Target, a YhcH/YjgK/YiaL family protein from Mammaliicoccus: MIIDELKNIDLYKSVIPKEIYDDIKTNLNGTTNNEIIKNFIHYKTESEKPFEQHQKYIDLHIMIEGKEFIGMVGENSYIIEKAYEEQDDFSLGKPKNKDYLITPFNENQFVIFFQGEAHKVGWTNNDESNEVEKIVYKFE

Starting binder, a nanobody: EVQLVESGGGQVETGGSLRLSCQASGSIDSLEQVAWFRQRPGKEREFVATINIKDDHTTYGSSVKGRFTISRDNAKSTVYLQMNSLKPEDTAVYYCYANRYITNSWGQGTQVTVSS

Predicted complex (target, then binder):
Amino acid sequence: MIIDELKNIDLYKSVIPKEIYDDIKTNLNGTTNNEIIKNFIHYKTESEKPFEQHQKYIDLHIMIEGKEFIGMVGENSYIIEKAYEEQDDFSLGKPKNKDYLITPFNENQFVIFFQGEAHKVGWTNNDESNEVEKIVYKFE
Amino acid sequence: EVQLVESGGGQVETGGSLRLSCQASGSIDSLEQVAWFRQRPGKEREFVATINIKDDHTTYGSSVKGRFTISRDNAKSTVYLQMNSLKPEDTAVYYCYANRYITNSWGQGTQVTVSS
């Protein structure tokens, strides 16, 4: 998992496809052609969220407005409860124990979840629920 | 890939109302969210409203909050945008947007023109 301020994105060019990096720099709020998977995401944070895991795509999240908490756990400490669905590239599960990474994810930050990194997003972690606007890129 | 077709655009006077429709080619229950965006003349496309399919949670852009309402009818595979108290600044092409994880789709757009 990588998490940093969006202003520091230039430090991560080696892990971000050029076409996605260029879109972030010059067209963040714009639409794209079929070559880039780019989702415009709006939701309200929730007190309970499942962990999800991806096998095919890396997720790059950019927090445009609002905040949430992220939970992250490695594959060896993760229990799959809903089997992997190739069509949507995800499985659902839970951590084996309560010792997992917790971090705030704030406005003007980005996070990268690599394949196999089980994570939960949209989580309040005992804060009040709030509105979130994110942009999510997916790449291999 | 889901196909989206907007309808219900047209010309209306300031203070008037319109209802836009976005019909999906498949079940809406398979989607994560359905949203409306608009593109005003000479401007970038901007967020208008969204509905999350699992819980019906709605979010609105600050310029339309209190005037516009998004809703859905699963039986018709349709999402609506009720636009009340329309202003000349609401003149735009309105686009339907939907996503589910790795797939997303845009409609062709429908023109809304609000006259003084």

Residues are numbered sequentially along each chain, without antibody-specific numbering. The site centers on the target's K38 to K44 strand, which includes the aromatic side chains F40 and H42. Around it lie the acidic E46, E52, D88 and E131, along with T31, Y57, F90 and K138. All structures and binding outcomes here are computed, and none has been measured.

## Mutant 1

The starting binder receives Y97->G, R100->T and N104->S in CDR3. Y97 packs against target F40 and hydrogen-bonds to its backbone, R100 forms a salt bridge with target D88, and N104 hydrogen-bonds to target K38 and N39. The predicted outcome is a steep decline in binding. No reliable complex emerges, and the loss cannot be assigned to any one mutation.

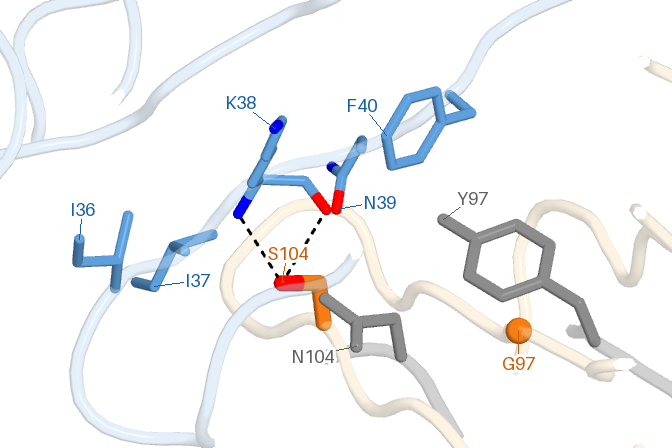
N104->S and Y97->G beside target K38, N39 and F40, with old side chains in gray, new ones in orange and target residues in blue. Each close-up shows one of several predicted models, with close polar atoms joined by dashes; the text counts only contacts that most of the models share.

## Mutant 2

If Y97->L alone were made in the starting binder, replacing the ring that meets target F40, binding would be severely compromised, the model predicts. The mutant cannot be placed on the target with confidence. Leucine is hydrophobic but has no ring or hydroxyl, so hydrophobicity alone appears insufficient here.

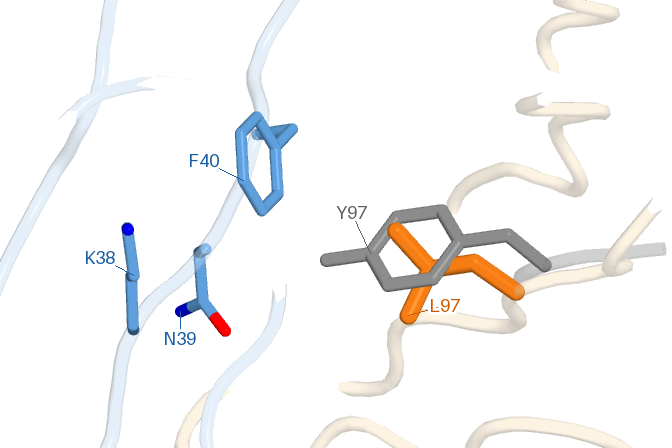
Y97->L beside target K38, N39 and F40.

## Mutant 3

Binder Y101 rests against target D88 and F90 while its backbone hydrogen-bonds to target N39. According to the structural model, Y101->R increases binding. Arginine keeps these contacts and adds a salt bridge to target E52, so a long, positive side chain likely suits this acidic patch. An unfavorable approach of binder D55 to target E46 also disappears. This mutant becomes the current lead.

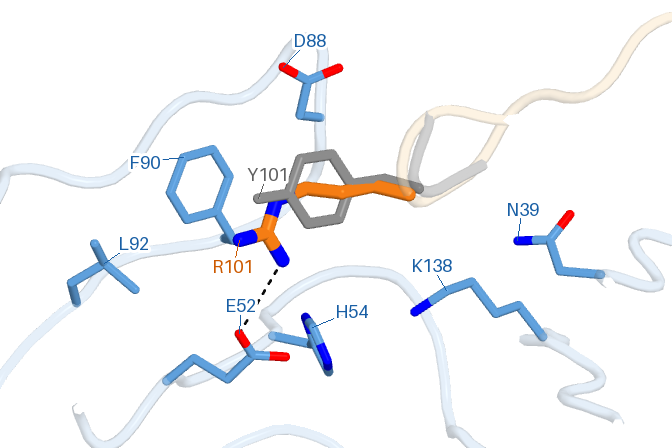
Y101->R among target N39, E52, D88 and F90.

## Mutant 4

D29->L and S30->R alter CDR1 residues with no stable target contact, while I102->V shortens a CDR3 side chain lying against target Y57, D88 and K138. The combination is expected to improve binding. V102 keeps the same partners, and L29 and R30 gain none, so the contacts do not explain the gain. All three mutations are carried forward.

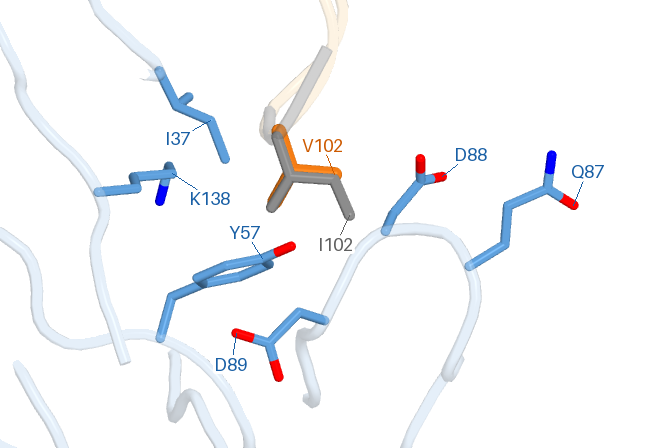
I102->V near target Y57, D88 and K138.

## Mutant 5

Binder T103, in CDR3, only grazes target N39. With T103->S, the binder is predicted to bind much as the current lead does. Serine makes the same marginal contact, suggesting that the threonine methyl contributes little. The mutation is not adopted.

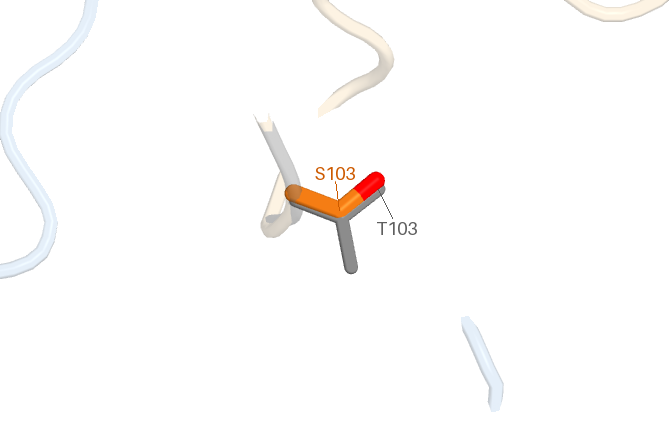
T103->S, with no target residue near enough to be shown.

## Mutant 6

This mutant combines K54->D and T59->L in CDR2 with Y97->K and N104->D in CDR3. On the target, K54 pairs with E46, T59 touches H42 and hydrogen-bonds to E131, Y97 engages F40, and N104 bonds to K38 and N39. The modelled grip loosens sharply, and the current lead stands.

D54 loses the salt bridge. L59 packs against target H42, Y43 and E131 without a hydrogen bond, and D104 bonds to N39 and F40 instead of K38. K97 still reaches the F40 backbone but no longer packs there. Binder Q33 and N52 also lose bonds to the target strand, so the damage may have several sources.

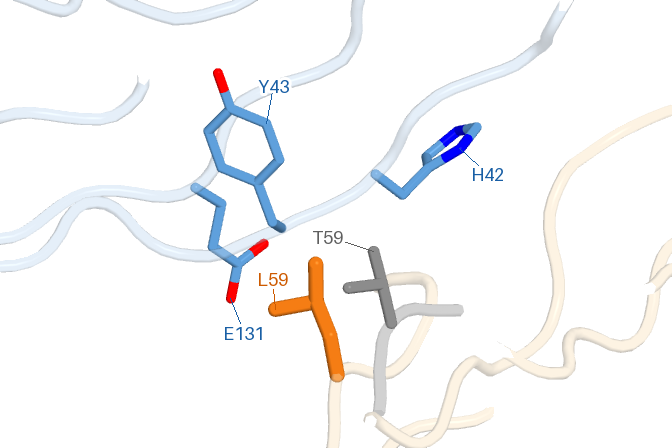
T59->L beside target H42, Y43 and E131.

## Mutant 7

The changes are Y97->D, at the contact with target F40, and N99->K, at a CDR3 residue that skims target N39 to I41. The predicted outcome is a large decline. No dependable binding pose is found, and neither mutation is kept. Loss of the tyrosine could suffice, as in mutant 2, leaving the effect of K99 unknown.

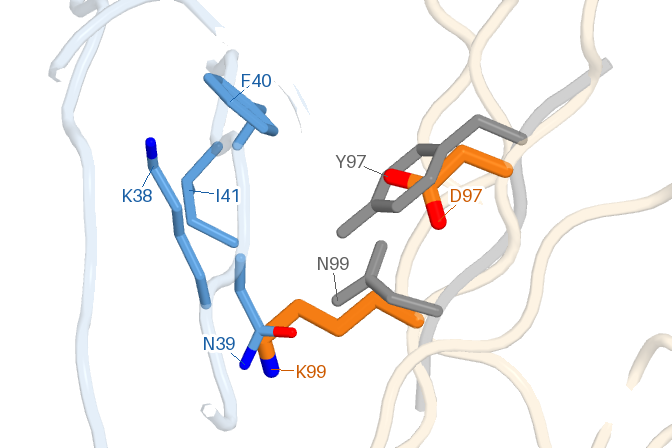
N99->K and Y97->D along target K38 to I41.

## Mutant 8

Binder N104 hydrogen-bonds to target N39 and the K38 backbone. If N104->S were made, predicted binding would be essentially untouched. Serine only brushes these residues, so the asparagine's bonds seem dispensable, and this mutation is unlikely to explain mutant 1. The current lead is retained.

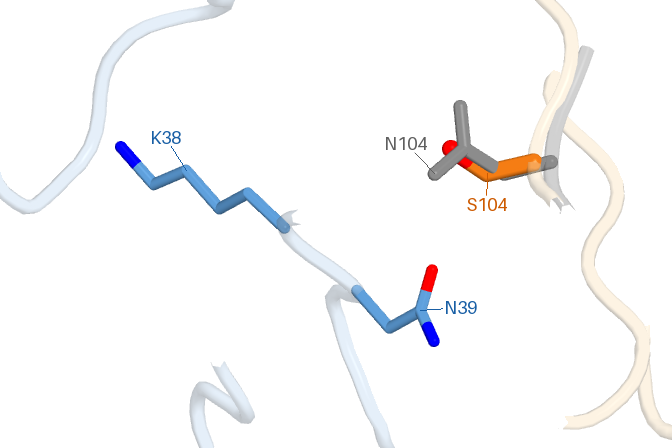
N104->S beside target K38 and N39.

## Mutant 9

Binder Q33, in CDR1, hydrogen-bonds to the backbone of target F40 and H42. According to the model, Q33->H greatly decreases binding. Histidine leans on target I41 and makes neither bond. A flexible amide can donate and accept hydrogen bonds along a strand edge, in a geometry the rigid ring probably cannot match. Q33 stays.

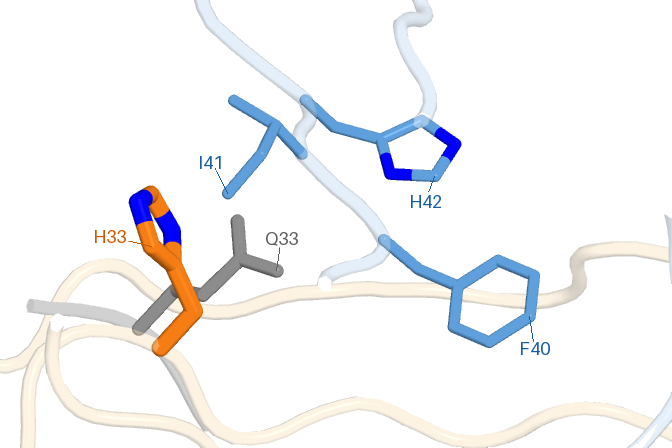
Q33->H beside target F40, I41 and H42.

## Mutant 10

T50->Q and N52->H replace CDR2 residues that contact target H42. They come with Y97->I, opposite target F40, and R101->H, at the salt bridge to target E52. The set is expected to weaken binding drastically. It yields no trustworthy complex and is dropped. Losing Y97 and the full positive charge at 101 are both plausible causes, but neither is isolated.

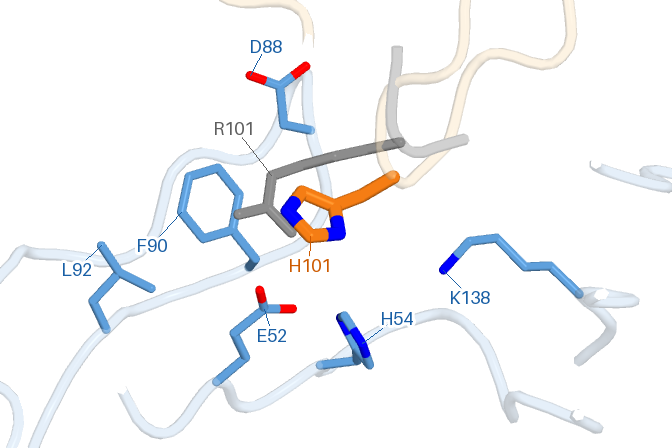
R101->H among target E52, D88 and F90.

## Mutant 11

Q33->S, T50->V and V102->A alter binder residues that contact, respectively, the target's strand backbone, its H42, and its Y57, D88 and K138. With these mutations, the binder is predicted to bind less avidly. S33 has no lasting contact, V50 still packs against H42, and A102 no longer reaches K138. The missing Q33 bonds are a likely contributor, consistent with mutant 9. The current lead is unchanged.

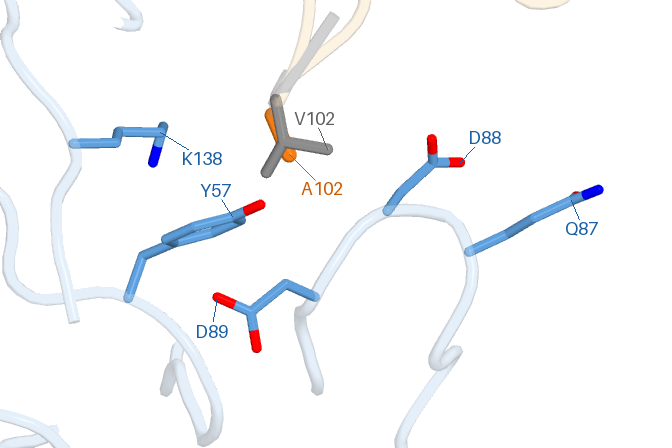
V102->A near target Y57, D88 and K138.

## Mutant 12

N52->Q and D55->N in CDR2 accompany T103->S and N104->S in CDR3. N52 bonds to the target H42 backbone, D55 has no persistent partner, T103 grazes target N39, and N104 bonds to target K38 and N39. The predicted grip tightens, and all four mutations enter the current lead.

Q52 keeps the backbone bond and also packs against target Y43, N55 lightly touches target E46, and S104 bonds to the K38 backbone. Binder R100 gains a backbone bond to target N39, while Q33 loses its bond to H42. Each serine mutation is predicted to be neutral alone, so the longer amide or the removal of negative charge near E46 may be responsible, though neither is tested separately.

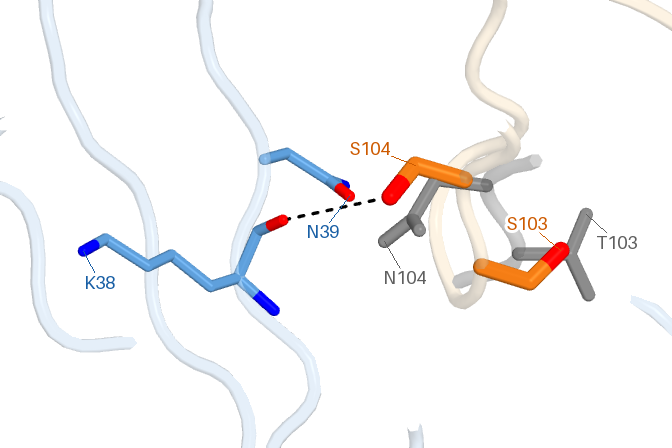
N104->S and T103->S near target K38 and N39.

## Mutant 13

H57->S changes a CDR2 residue now packed against target E46, and R101->K changes the partner of target E52, D88, F90 and N39. The computed outcome is an improvement. K101 preserves the arginine's contacts, including the salt bridge. S57 scarcely touches target K44, but binder T58 gains a backbone bond to K44 and T59 packs against it. The smaller residue may let CDR2 settle closer, although the two mutations cannot be separated. Both are carried forward.

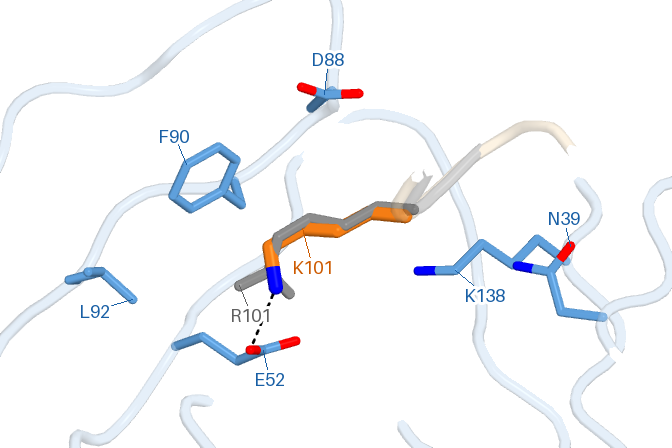
R101->K among target N39, E52, D88 and F90.

## Mutant 14

Binder V102 now contacts target Y57 and D88. If V102->I were made, restoring the original residue, modelled binding would stay about the same. Isoleucine also reaches target K138, with no evident benefit, so either branched side chain seems adequate. Valine remains.

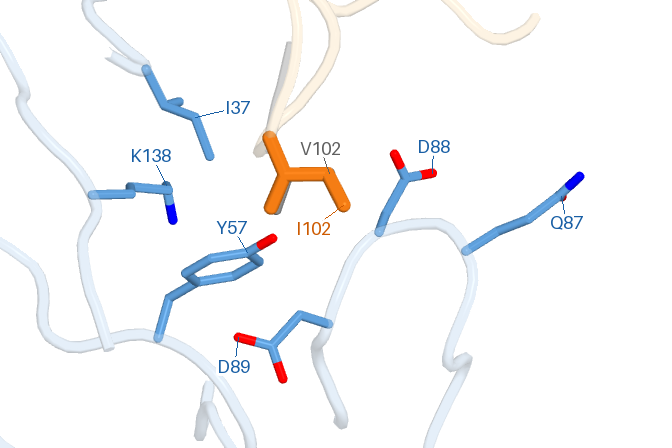
V102->I near target Y57, D88 and K138.

## Mutant 15

Binder Y97 still packs against target F40 and bonds to its backbone. According to the model, Y97->E strongly decreases binding. Glutamate touches F40 but loses the hydrogen bond, and the backbone bond of binder K101 shifts from target N39 to K138. A carboxylate normally cannot donate a hydrogen bond and is costly to bury against an aromatic ring, which may explain the loss. The mutation is discarded.

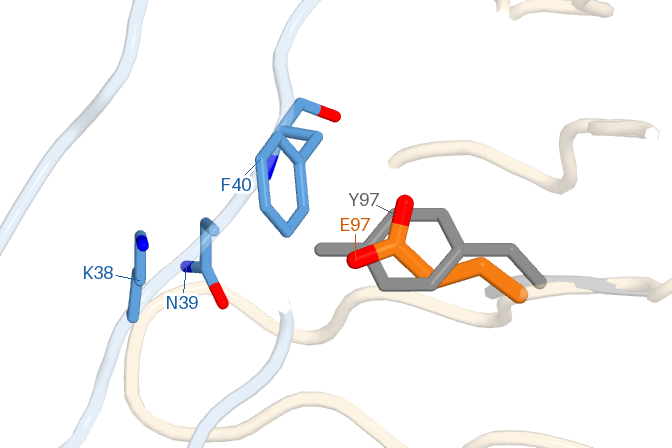
Y97->E beside target K38, N39 and F40.

## Mutant 16

Y97->V, R100->K and S104->Y replace binder residues that engage target F40, target D88 and N39, and the target K38 backbone, respectively. The combination is expected to weaken binding severely. No convincing complex forms, and the current lead stands. Valine, like leucine, lacks the ring and hydroxyl, so this result says little about K100 or Y104.

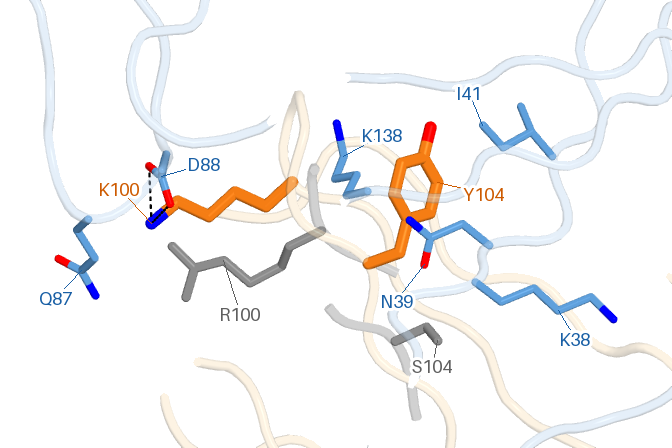
S104->Y and R100->K near target K38, N39 and D88.

## Final design

The best design overall is mutant 13: EVQLVESGGGQVETGGSLRLSCQASGSILRLEQVAWFRQRPGKEREFVATIQIKNDSTTYGSSVKGRFTISRDNAKSTVYLQMNSLKPEDTAVYYCYANRKVSSSWGQGTQVTVSS

It carries D29->L, S30->R, N52->Q, D55->N, H57->S, Y101->K, I102->V, T103->S and N104->S. Its interface is modelled with confidence, and it is predicted to bind far better than the starting binder.

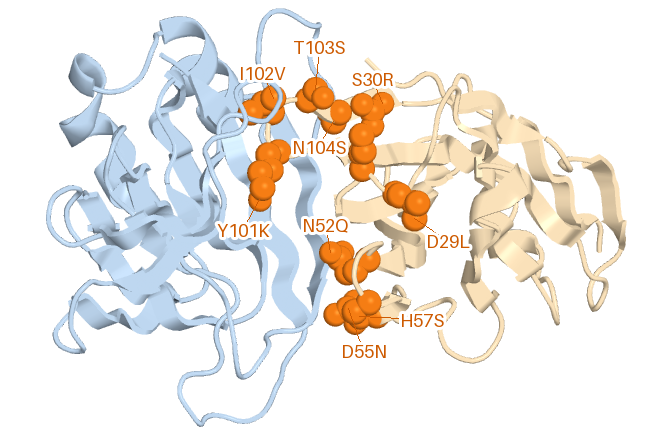
The final complex, with the target in pale blue, the binder in pale orange and side chains that differ from the start as orange spheres.

## What the predictions favor

The predictions favor a binder that hydrogen-bonds along the backbone of the target's K38 to K44 strand while covering its aromatic side chains. Binder Y97 does both at target F40, and every mutant lacking it fares far worse, although no other aromatic residue is tested. Glutamine is preferred at binder position 33, and either amide at 52 reaches the target H42 backbone. Binder F47 and T50 cover H42, and W106 covers target F40 and T31.

Around this strand, positive side chains meet the target's acids. Arginine or lysine at binder position 101 pairs with E52, the best-supported single gain. Binder R100, K54 and K65 pair with D88, E46 and E131, though their individual contributions are untested. Valine or isoleucine serves at 102, serine is tolerated at 103 and 104, and a small residue at 57 accompanies closer contact with target K44.

The changes to avoid are aliphatic or charged replacements for Y97, histidine and probably serine at 33, and, more tentatively, acidic binder residues facing target E46.